# Tuning a minibinder against a DUF5067 domain-containing protein

The surface covered on this DUF5067 domain-containing protein was a patchwork of helices, loops and strand, mixing hydrophobic side chains with exposed backbone and polar groups. Facing it was a 68-residue helical minibinder. All structures and binding changes described here were computed with a model, and none was measured.

Target sequence: MNVKLLGSTLLISSLLLAACNSEETQKENKTEIAAKKVEKDQTKKEDVKTGLKEKTAVLDDINVKVLETEFIPKGTYEGQDKDQLGIIYEVKNKSDKEIDAISGWLAVFEATQDTKDTVNKLNVGGLPNLEKYTPFLDTQLDTIKKDGTLKNGIAYDLEDTTTPVILKATKGVNGEKLGEIKVNIEK

Starting binder: SKEKEKRRLKALKKFIKAVEKIVKDNIESLEDLKNDEGGTIESALKVIDYHYNLLKVATNIFIPKIKQ

Backbone model:
Amino acid sequence: MNVKLLGSTLLISSLLLAACNSEETQKENKTEIAAKKVEKDQTKKEDVKTGLKEKTAVLDDINVKVLETEFIPKGTYEGQDKDQLGIIYEVKNKSDKEIDAISGWLAVFEATQDTKDTVNKLNVGGLPNLEKYTPFLDTQLDTIKKDGTLKNGIAYDLEDTTTPVILKATKGVNGEKLGEIKVNIEK
Amino acid sequence: SKEKEKRRLKALKKFIKAVEKIVKDNIESLEDLKNDEGGTIESALKVIDYHYNLLKVATNIFIPKIKQ
């Protein structure tokens, strides 16, 4: 009951559902399904659009929006031994599935610092021990109800402090690319 | 105190269950990729990385609760 919420329900099924389909649905229309075609045209058309717009990754099952980003120099809080990029985001659950904010974020976004010669995938670091972030420790695994939205925080350990961070959005873990958000490090 | 140790044990049991769930889901996801015509080494590594990051987050959630 309680343990299954750590994100497994979001991971693969969201990818498969999101990736599967609009075009094949149109082809199944070869039999006498003209009446169904009318329903399909009205429900599917303009209201279902996946992509990355205004720092919001829009998937079929969830929206993940970047609300703010913040450079946190090492030493800002006790025990911080790496420079970090802090991120506050929110996840909207548009499905009947059990989804939490951190599983939603990690299924959609990854962070890199791309130098001239290398692409460096950033590691998730500890949540910053700062008033802006510490309340999120209590809610990171809360289940988001259908049509509910939950705000959360995450941080990445930086490889350097001059290369911009690229937040790369996908339609789930192995999904197609939705786009990128470039975050300059503001010292 | 005995109440403090009971709370720590409860937090530890929850952490163990979370880790077990994450590992089980990782294995199941990798089995699904192995059976899928679209499965690749790159896609398997992304599944492993996803679950690795979930483990890091679970550690950050539960370790403070176990120590308090």
């Amino acid at each position: 009951m309680n343990v299954k919420l750590l994100g497994s329900t979001l991971l693969i099924s969201s990818l498969l559902l999101a990736a599967c389909n609009s075009e094949e649905t149109q082809k199944e229309n070869k039999t006498e399904i003209a009446a169904k075609k009318v329903e399909k045209d009205q429900t599917k058309k303009e209201d279902v659009k996946t992509g990355l717009k205004e720092k919001t990754a829009v998937l079929d099952d969830i929206n993940v929006k970047v609300l703010e980003t913040e450079f946190i120099p090492k030493g800002t809080y006790e025990g911080q031994d790496k420079d970090q990029l802090g991120i506050i985001y929110e996840v909207k659950n548009k499905s009947d599935k059990e989804i939490d904010a951190i599983s939603g974020w990690l299924a959609v976004f990854e962070a890199t610092q791309d130098t001239k010669d290398t692409v460096n995938k950033l590691n998730v670091g500890g949540l910053p021990n700062l008033e802006k972030y510490t309340p999120f420790l209590d809610t990171q695994l809360d289940t988001i109800k259908k049509d509910g939205t939950l705000k959360n925080g995450i941080a990445y350990d930086l490889e350097d402090t001059t290369t911009p961070v690229i937040l790369k959005a996908t339609k789930g873990v192995n999904g197609e690319k939705l786009g990128e958000i470039k975050v300059n490090i503001e010292k | 105190s005995k109440e403090k140790e009971k709370r720590r044990l409860k937090a530890l049991k929850k952490f163990i269950k979370a880790v077990e769930k994450i590992v089980k889901d990782n294995i199941e996801s990798l089995e699904d990729l192995k059976n899928d015509e679209g499965g690749t080494i790159e896609s398997a590594l992304k599944v492993i990385d996803y679950h690795y990051n979930l483990l890091k987050v679970a550690t950050n959630i539960f370790i403070p609760k176990i120590k308090q």

The binder's second helix made the initial contacts. Its Tyr50, Asn53 and Leu54 gathered around target Leu106, its Asp49 formed a salt bridge with target Lys121, and its Lys56 hydrogen-bonded to the backbone of target Val124. Each round mutated the working design, meaning the best binder so far, and was judged against it.

## Round 1: Val47Ala

Applied to this binder, Val47Ala was predicted to be detrimental to binding. Val47, in the second helix, had only grazed target Val173 and Asn174, which hardly explains the loss. The variant could not be docked reliably and was dropped.

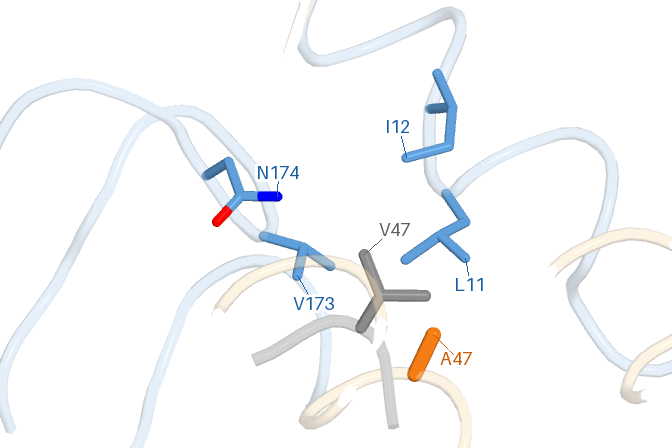
Val47Ala overlaid on the earlier pose near target Val173 and Asn174, with the old side chain gray, the new one orange and target residues blue. Here and below, any dashes link polar atoms that lie close in one sampled model; the text counts only contacts that most of the models share.

## Round 2: Val57Tyr, Ile61Tyr and Phe62Trp

Once Val57Tyr, Ile61Tyr and Phe62Trp were introduced, the modelled binder held the target more loosely. Val57 had rested on target Ile102 and Ile61 on target Gln140 and Leu141, which Phe62 also brushed. The larger rings may have crowded this face, but no dependable pose emerged to check.

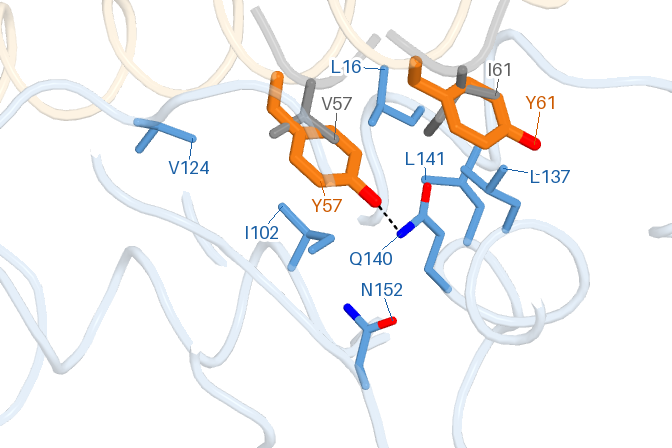
Val57Tyr and Ile61Tyr near target Ile102, Gln140 and Leu141.

## Round 3: Tyr50Arg, Asn53Met and Ile61Met

With Tyr50Arg, Asn53Met and Ile61Met, predicted target engagement was reduced. Tyr50 had lain against target Leu106, Ala107 and Val173 while hydrogen-bonding to the Ser103 backbone. A charged arginine may suit that greasy patch poorly, although the uncertain pose and accompanying methionines left the cause open.

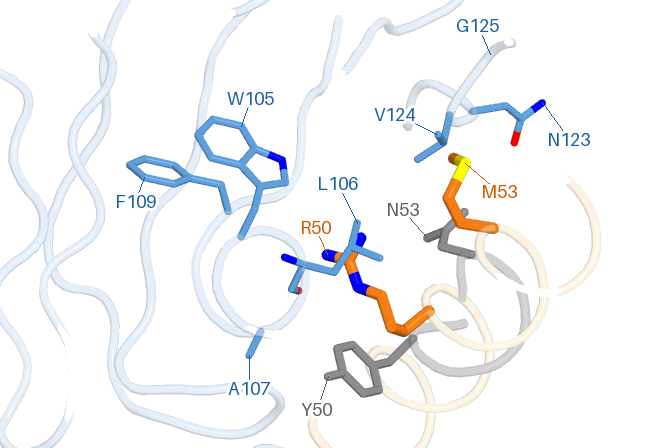
Tyr50Arg and Asn53Met overlaid on the earlier pose near target Leu106, Ala107 and Val124.

## Round 4: Pro64Tyr

Pro64Tyr pushed predicted binding upward. Pro64, late in the second helix, had made no lasting contact, whereas tyrosine packed against target Leu137 and hydrogen-bonded to Asn129. The binder shifted, bringing its Leu54 onto target Ile102. Tyrosine probably lengthened the interface, and replacing proline may also have steadied the helix. This became the working design.

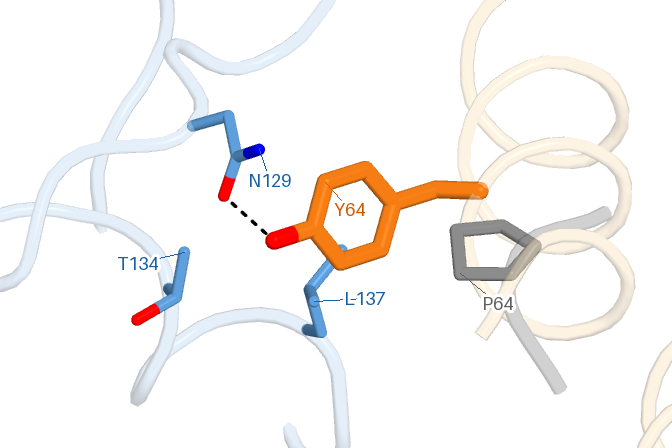
Pro64Tyr beside target Asn129, Thr134 and Leu137.

## Round 5: Ser43Asp, Ile61His and Lys65Glu

With Ser43Asp, Ile61His and Lys65Glu in place, the binder appeared in the model to fall far short of the working design. Ser43 had made a backbone hydrogen bond with target Asn174, Ile61 had touched target Gln140, and Lys65 had paired with target Asp138. Glutamate could turn that last attraction into repulsion, but no trustworthy pose confirmed it.

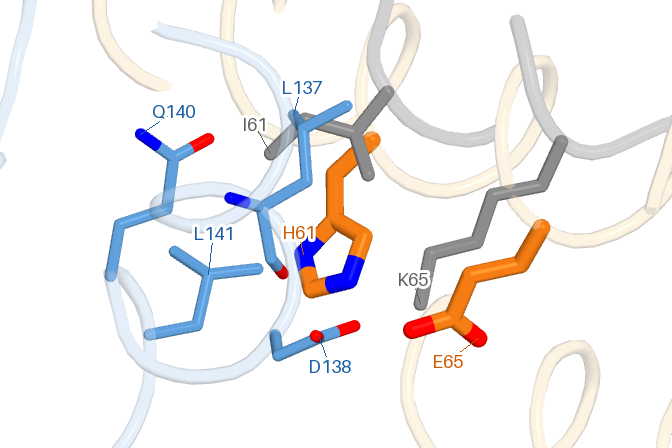
Ile61His and Lys65Glu near target Asp138, Gln140 and Leu141.

## Round 6: Asn60Tyr

The model estimated that Asn60Tyr left binding about the same. Asn60 had skimmed target Gly125 and Gly126, and tyrosine lay against both. Glycines leave backbone exposed for a flat ring to cover, yet that contact did not displace the working design.

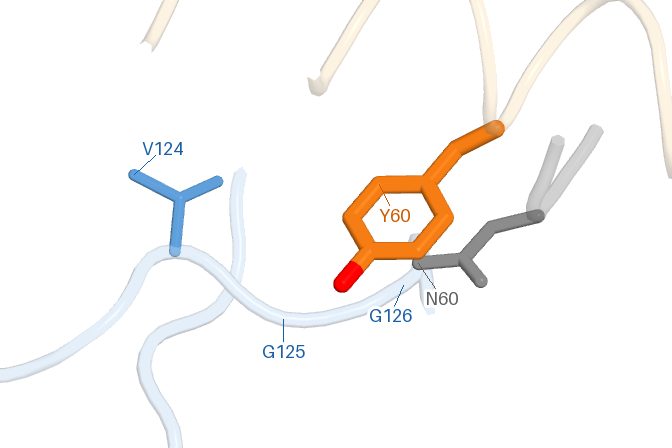
Asn60Tyr beside target Val124, Gly125 and Gly126.

## Round 7: Lys21Val

Lys21Val was predicted to be roughly neutral for binding. Neither residue at this first-helix position engaged the target steadily, which fits the outcome, although a shift settled binder Asn60 against target Gly126. Lysine stayed.

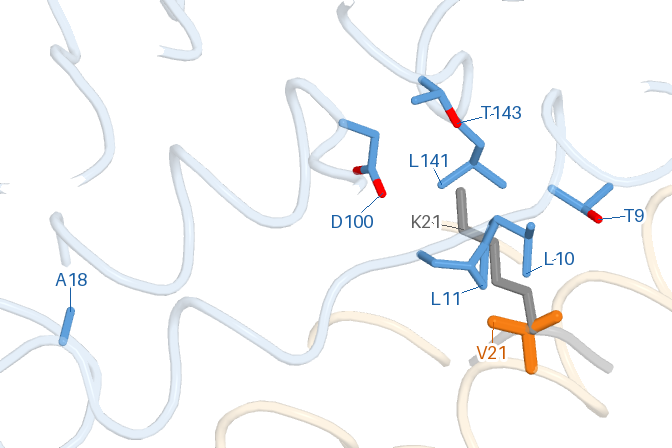
Lys21Val with target Leu10, Asp100 and Leu141.

## Round 8: Ile61Arg

Once Ile61Arg was made, the binder was expected to bind more tightly. Isoleucine had leaned on target Gln140. Arginine instead packed against target Leu137 and Leu141 and hydrogen-bonded to the Leu137 backbone, while binder Lys14 also reached Leu141. A long, greasy stem ending in hydrogen-bond donors seemed to suit this mixed surface, and Arg61 was carried forward.

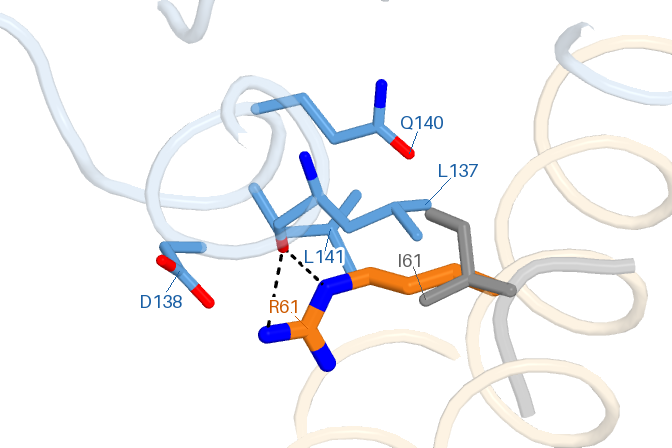
Ile61Arg among target Leu137, Gln140 and Leu141.

## Round 9: Ser29Asn, Gly39Pro and Lys65Arg

With Ser29Asn, Gly39Pro and Lys65Arg, computed engagement was sharply reduced. Position 29, in the first helix, traded a hydrogen bond to the target Leu10 backbone for bonds to Asn2 and Val3. Pro39 lost a faint touch on target Leu5. Arg65 kept the salt bridge to target Asp138, but binder Lys14 left target Leu141. These exchanges do not explain so large a drop; proline may have strained the binder's loop.

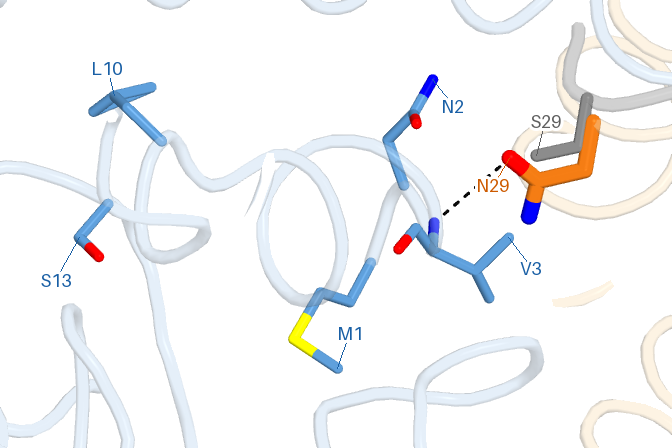
Ser29Asn near target Asn2, Val3 and Leu10.

## Round 10: Asp32Trp

Asp32Trp moved predicted binding essentially nowhere. Asp32, in the first helix, had just brushed target Thr9 and Ile12, and tryptophan found no steady partner. Binder Ser43 lost its bond to target Asn174, apparently at little cost. The working design stood.

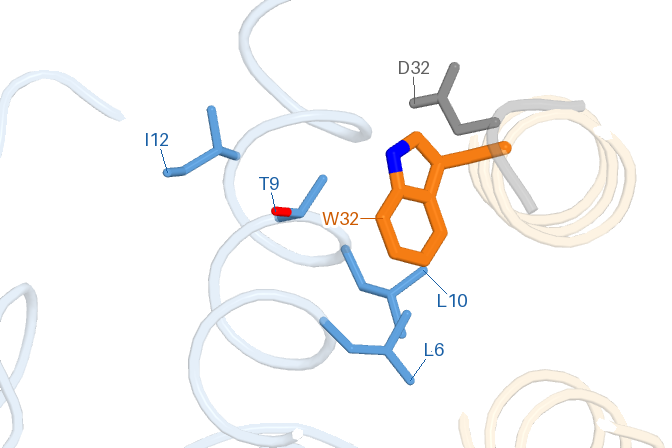
Asp32Trp near target Thr9 and Ile12.

## Round 11: Leu33His

With Leu33His in place, the binder was predicted to underperform the working design. Leu33 had packed against target Leu10, and histidine met Ile12 instead as the pose shifted. A polar ring was probably a poorer partner for this hydrophobic stretch.

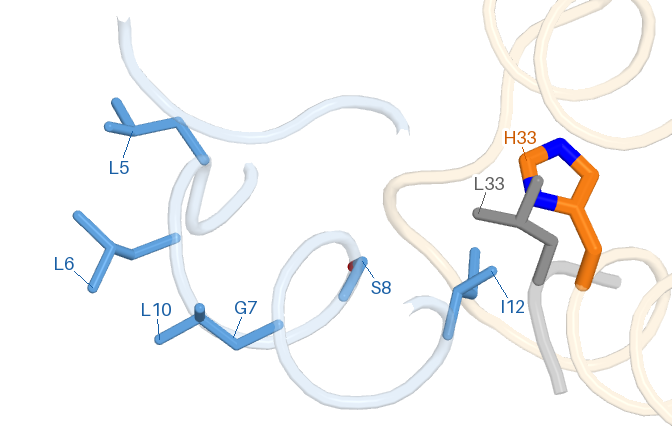
Leu33His near target Leu10 and Ile12.

## Round 12: Leu33Ser, His51Thr and Asn60Ser

The model estimated that Leu33Ser, His51Thr and Asn60Ser greatly diminished binding, and it could not place the variant convincingly. His51 and Asn60 had made only glancing contacts, with target Ser13 and the glycine pair respectively. Losing Leu33's hydrophobic contact would echo the previous round, though the three mutations cannot be separated.

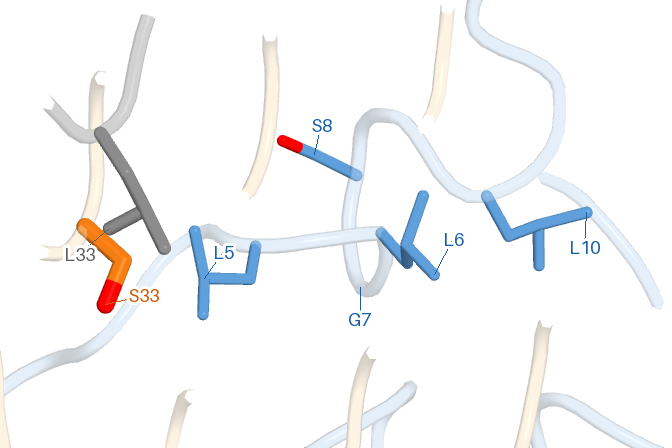
Leu33Ser near target Leu6 and Leu10.

## Round 13: Gly39Ala and Asn60Tyr

Together, Gly39Ala and Asn60Tyr were predicted to benefit binding. Tyr60 again covered target Gly125 and Gly126, while Ala39 made no steady contact. Binder Lys21 gained a salt bridge to target Asp100, and Tyr50 lost its bond to target Ser103. Asn60Tyr alone had been neutral before Arg61 arrived, so the gain may reflect that new neighbour, a less flexible loop, or both. Both mutations were kept.

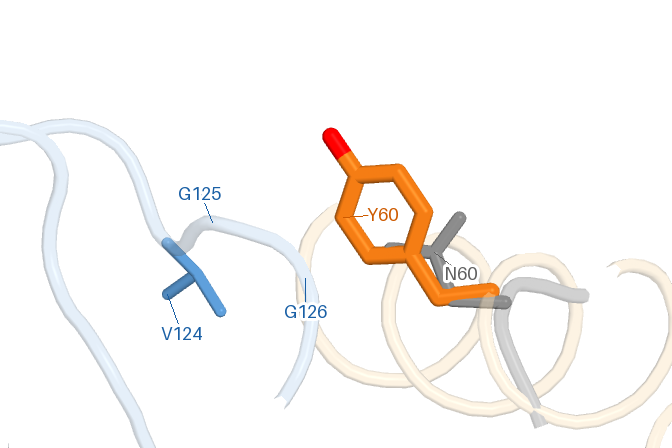
Asn60Tyr against target Gly125 and Gly126.

## Round 14: Asp32Trp, Asn53Gln and Lys56Leu

Once Asp32Trp, Asn53Gln and Lys56Leu were added, the modelled binder gripped the target more tightly. Gln53 kept asparagine's contact with target Leu106, added packing on Val124, and hydrogen-bonded to Asn123 and the Val124 backbone. Leu56 gave up lysine's bond to that backbone and rested on target Asn123. Trp32 only grazed target Met1 and Val3.

Elsewhere, binder Arg61 gained a hydrogen bond to target Gln140, while Lys14 and Lys21 lost their salt bridges and Ser43 its backbone bond. Glutamine's longer reach plausibly helped, but it was never tested alone. All three entered the working design.

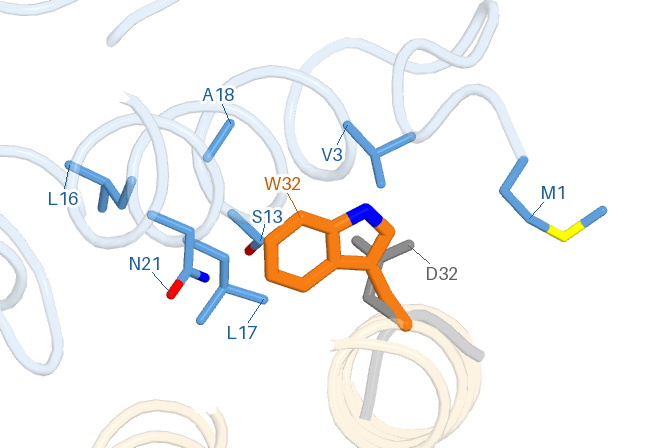
Asp32Trp near target Met1 and Val3.

## Round 15: Ser29Asn and Tyr64Arg

With Ser29Asn and Tyr64Arg, predicted engagement declined. Arg64 kept tyrosine's contact with target Leu137 and added hydrogen bonds to Asn129, Thr134 and the Leu127 backbone, while binder Arg61 lost its bond to target Gln140. Position 29 stayed marginal. The added bonds brought no net gain, and either mutation could have been responsible.

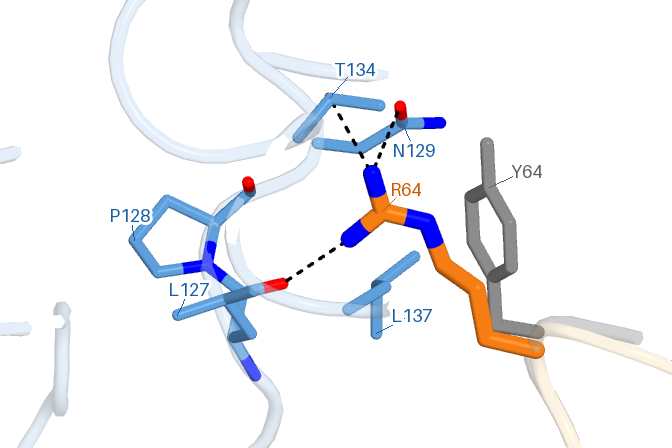
Tyr64Arg among target Leu127, Asn129, Thr134 and Leu137.

## Round 16: Ser43Asp

Ser43Asp barely moved predicted binding. Serine, early in the second helix, now only skimmed target Asn174, whereas aspartate packed against it and formed a hydrogen bond. Such a bond may merely replace one to water. Serine was retained.

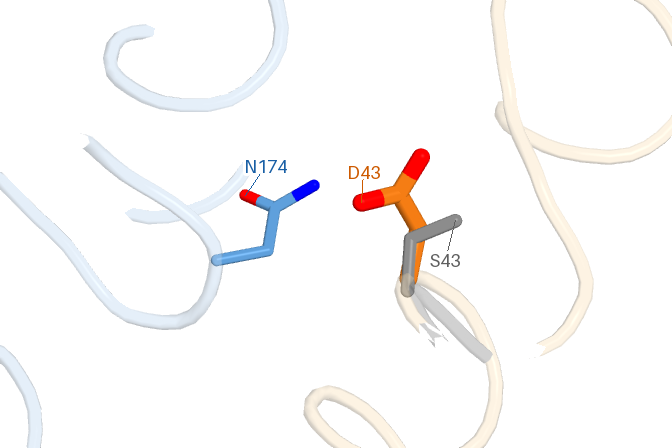
Ser43Asp beside target Asn174.

## Round 17: Ile41Phe and Ser43Asp

With Ile41Phe and Ser43Asp in place, the binder appeared in the model to match the working design. Asp43 again bonded to target Asn174, and neither residue at position 41 held the target, so the phenylalanine evidently added little.

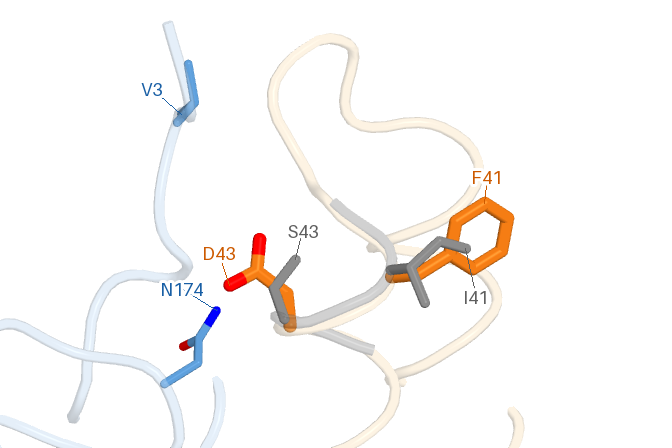
Ile41Phe and Ser43Asp with target Val3 and Asn174.

## The final design

The best binder came from round 14, carrying Asp32Trp, Gly39Ala, Asn53Gln, Lys56Leu, Asn60Tyr, Ile61Arg and Pro64Tyr. It was predicted to bind far better than the starting design, with a confidently modelled interface.

Final binder: SKEKEKRRLKALKKFIKAVEKIVKDNIESLEWLKNDEGATIESALKVIDYHYQLLLVATYRFIYKIKQ

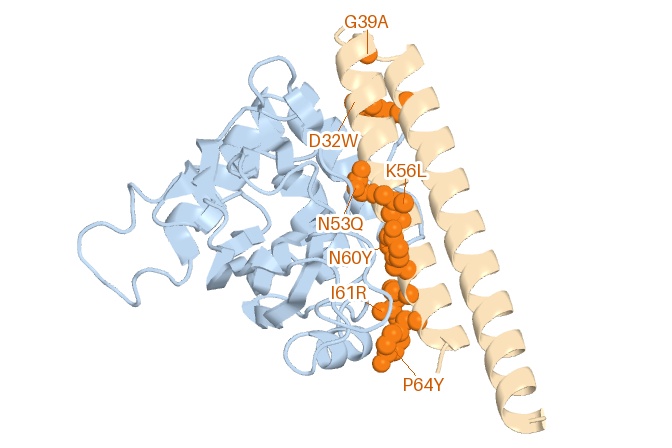
The final complex, with the target pale blue, the binder pale orange and side chains that differ from the start as orange spheres.

## What this target wants from a binder

The predictions favored an interface carried by the binder's second helix. At its centre, Tyr50, Leu54 and Val57 supplied hydrophobic cover for target Leu106, Val173 and Ile102. At one end, Lys46 and Asp49 formed salt bridges with target Glu110 and Lys121, although Asp49 also sat near the like-charged Glu110.

The clearest predicted gains came at the other end, around target Leu137, from an aromatic ring at binder position 64 and a long hydrogen-bond donor at 61. In between, the target's Asn123 to Gly126 loop accepted an amide at 53, a leucine at 56 and a flat ring at 60, each favored only alongside other mutations.

The predictions argued against shrinking binder Val47 or making Leu33 polar. More tentatively, since these came in combinations, they disfavored bulky rings at 57 and 61, arginine at 50 or 64, asparagine at 29, proline at 39 and an acid at 65 facing target Asp138.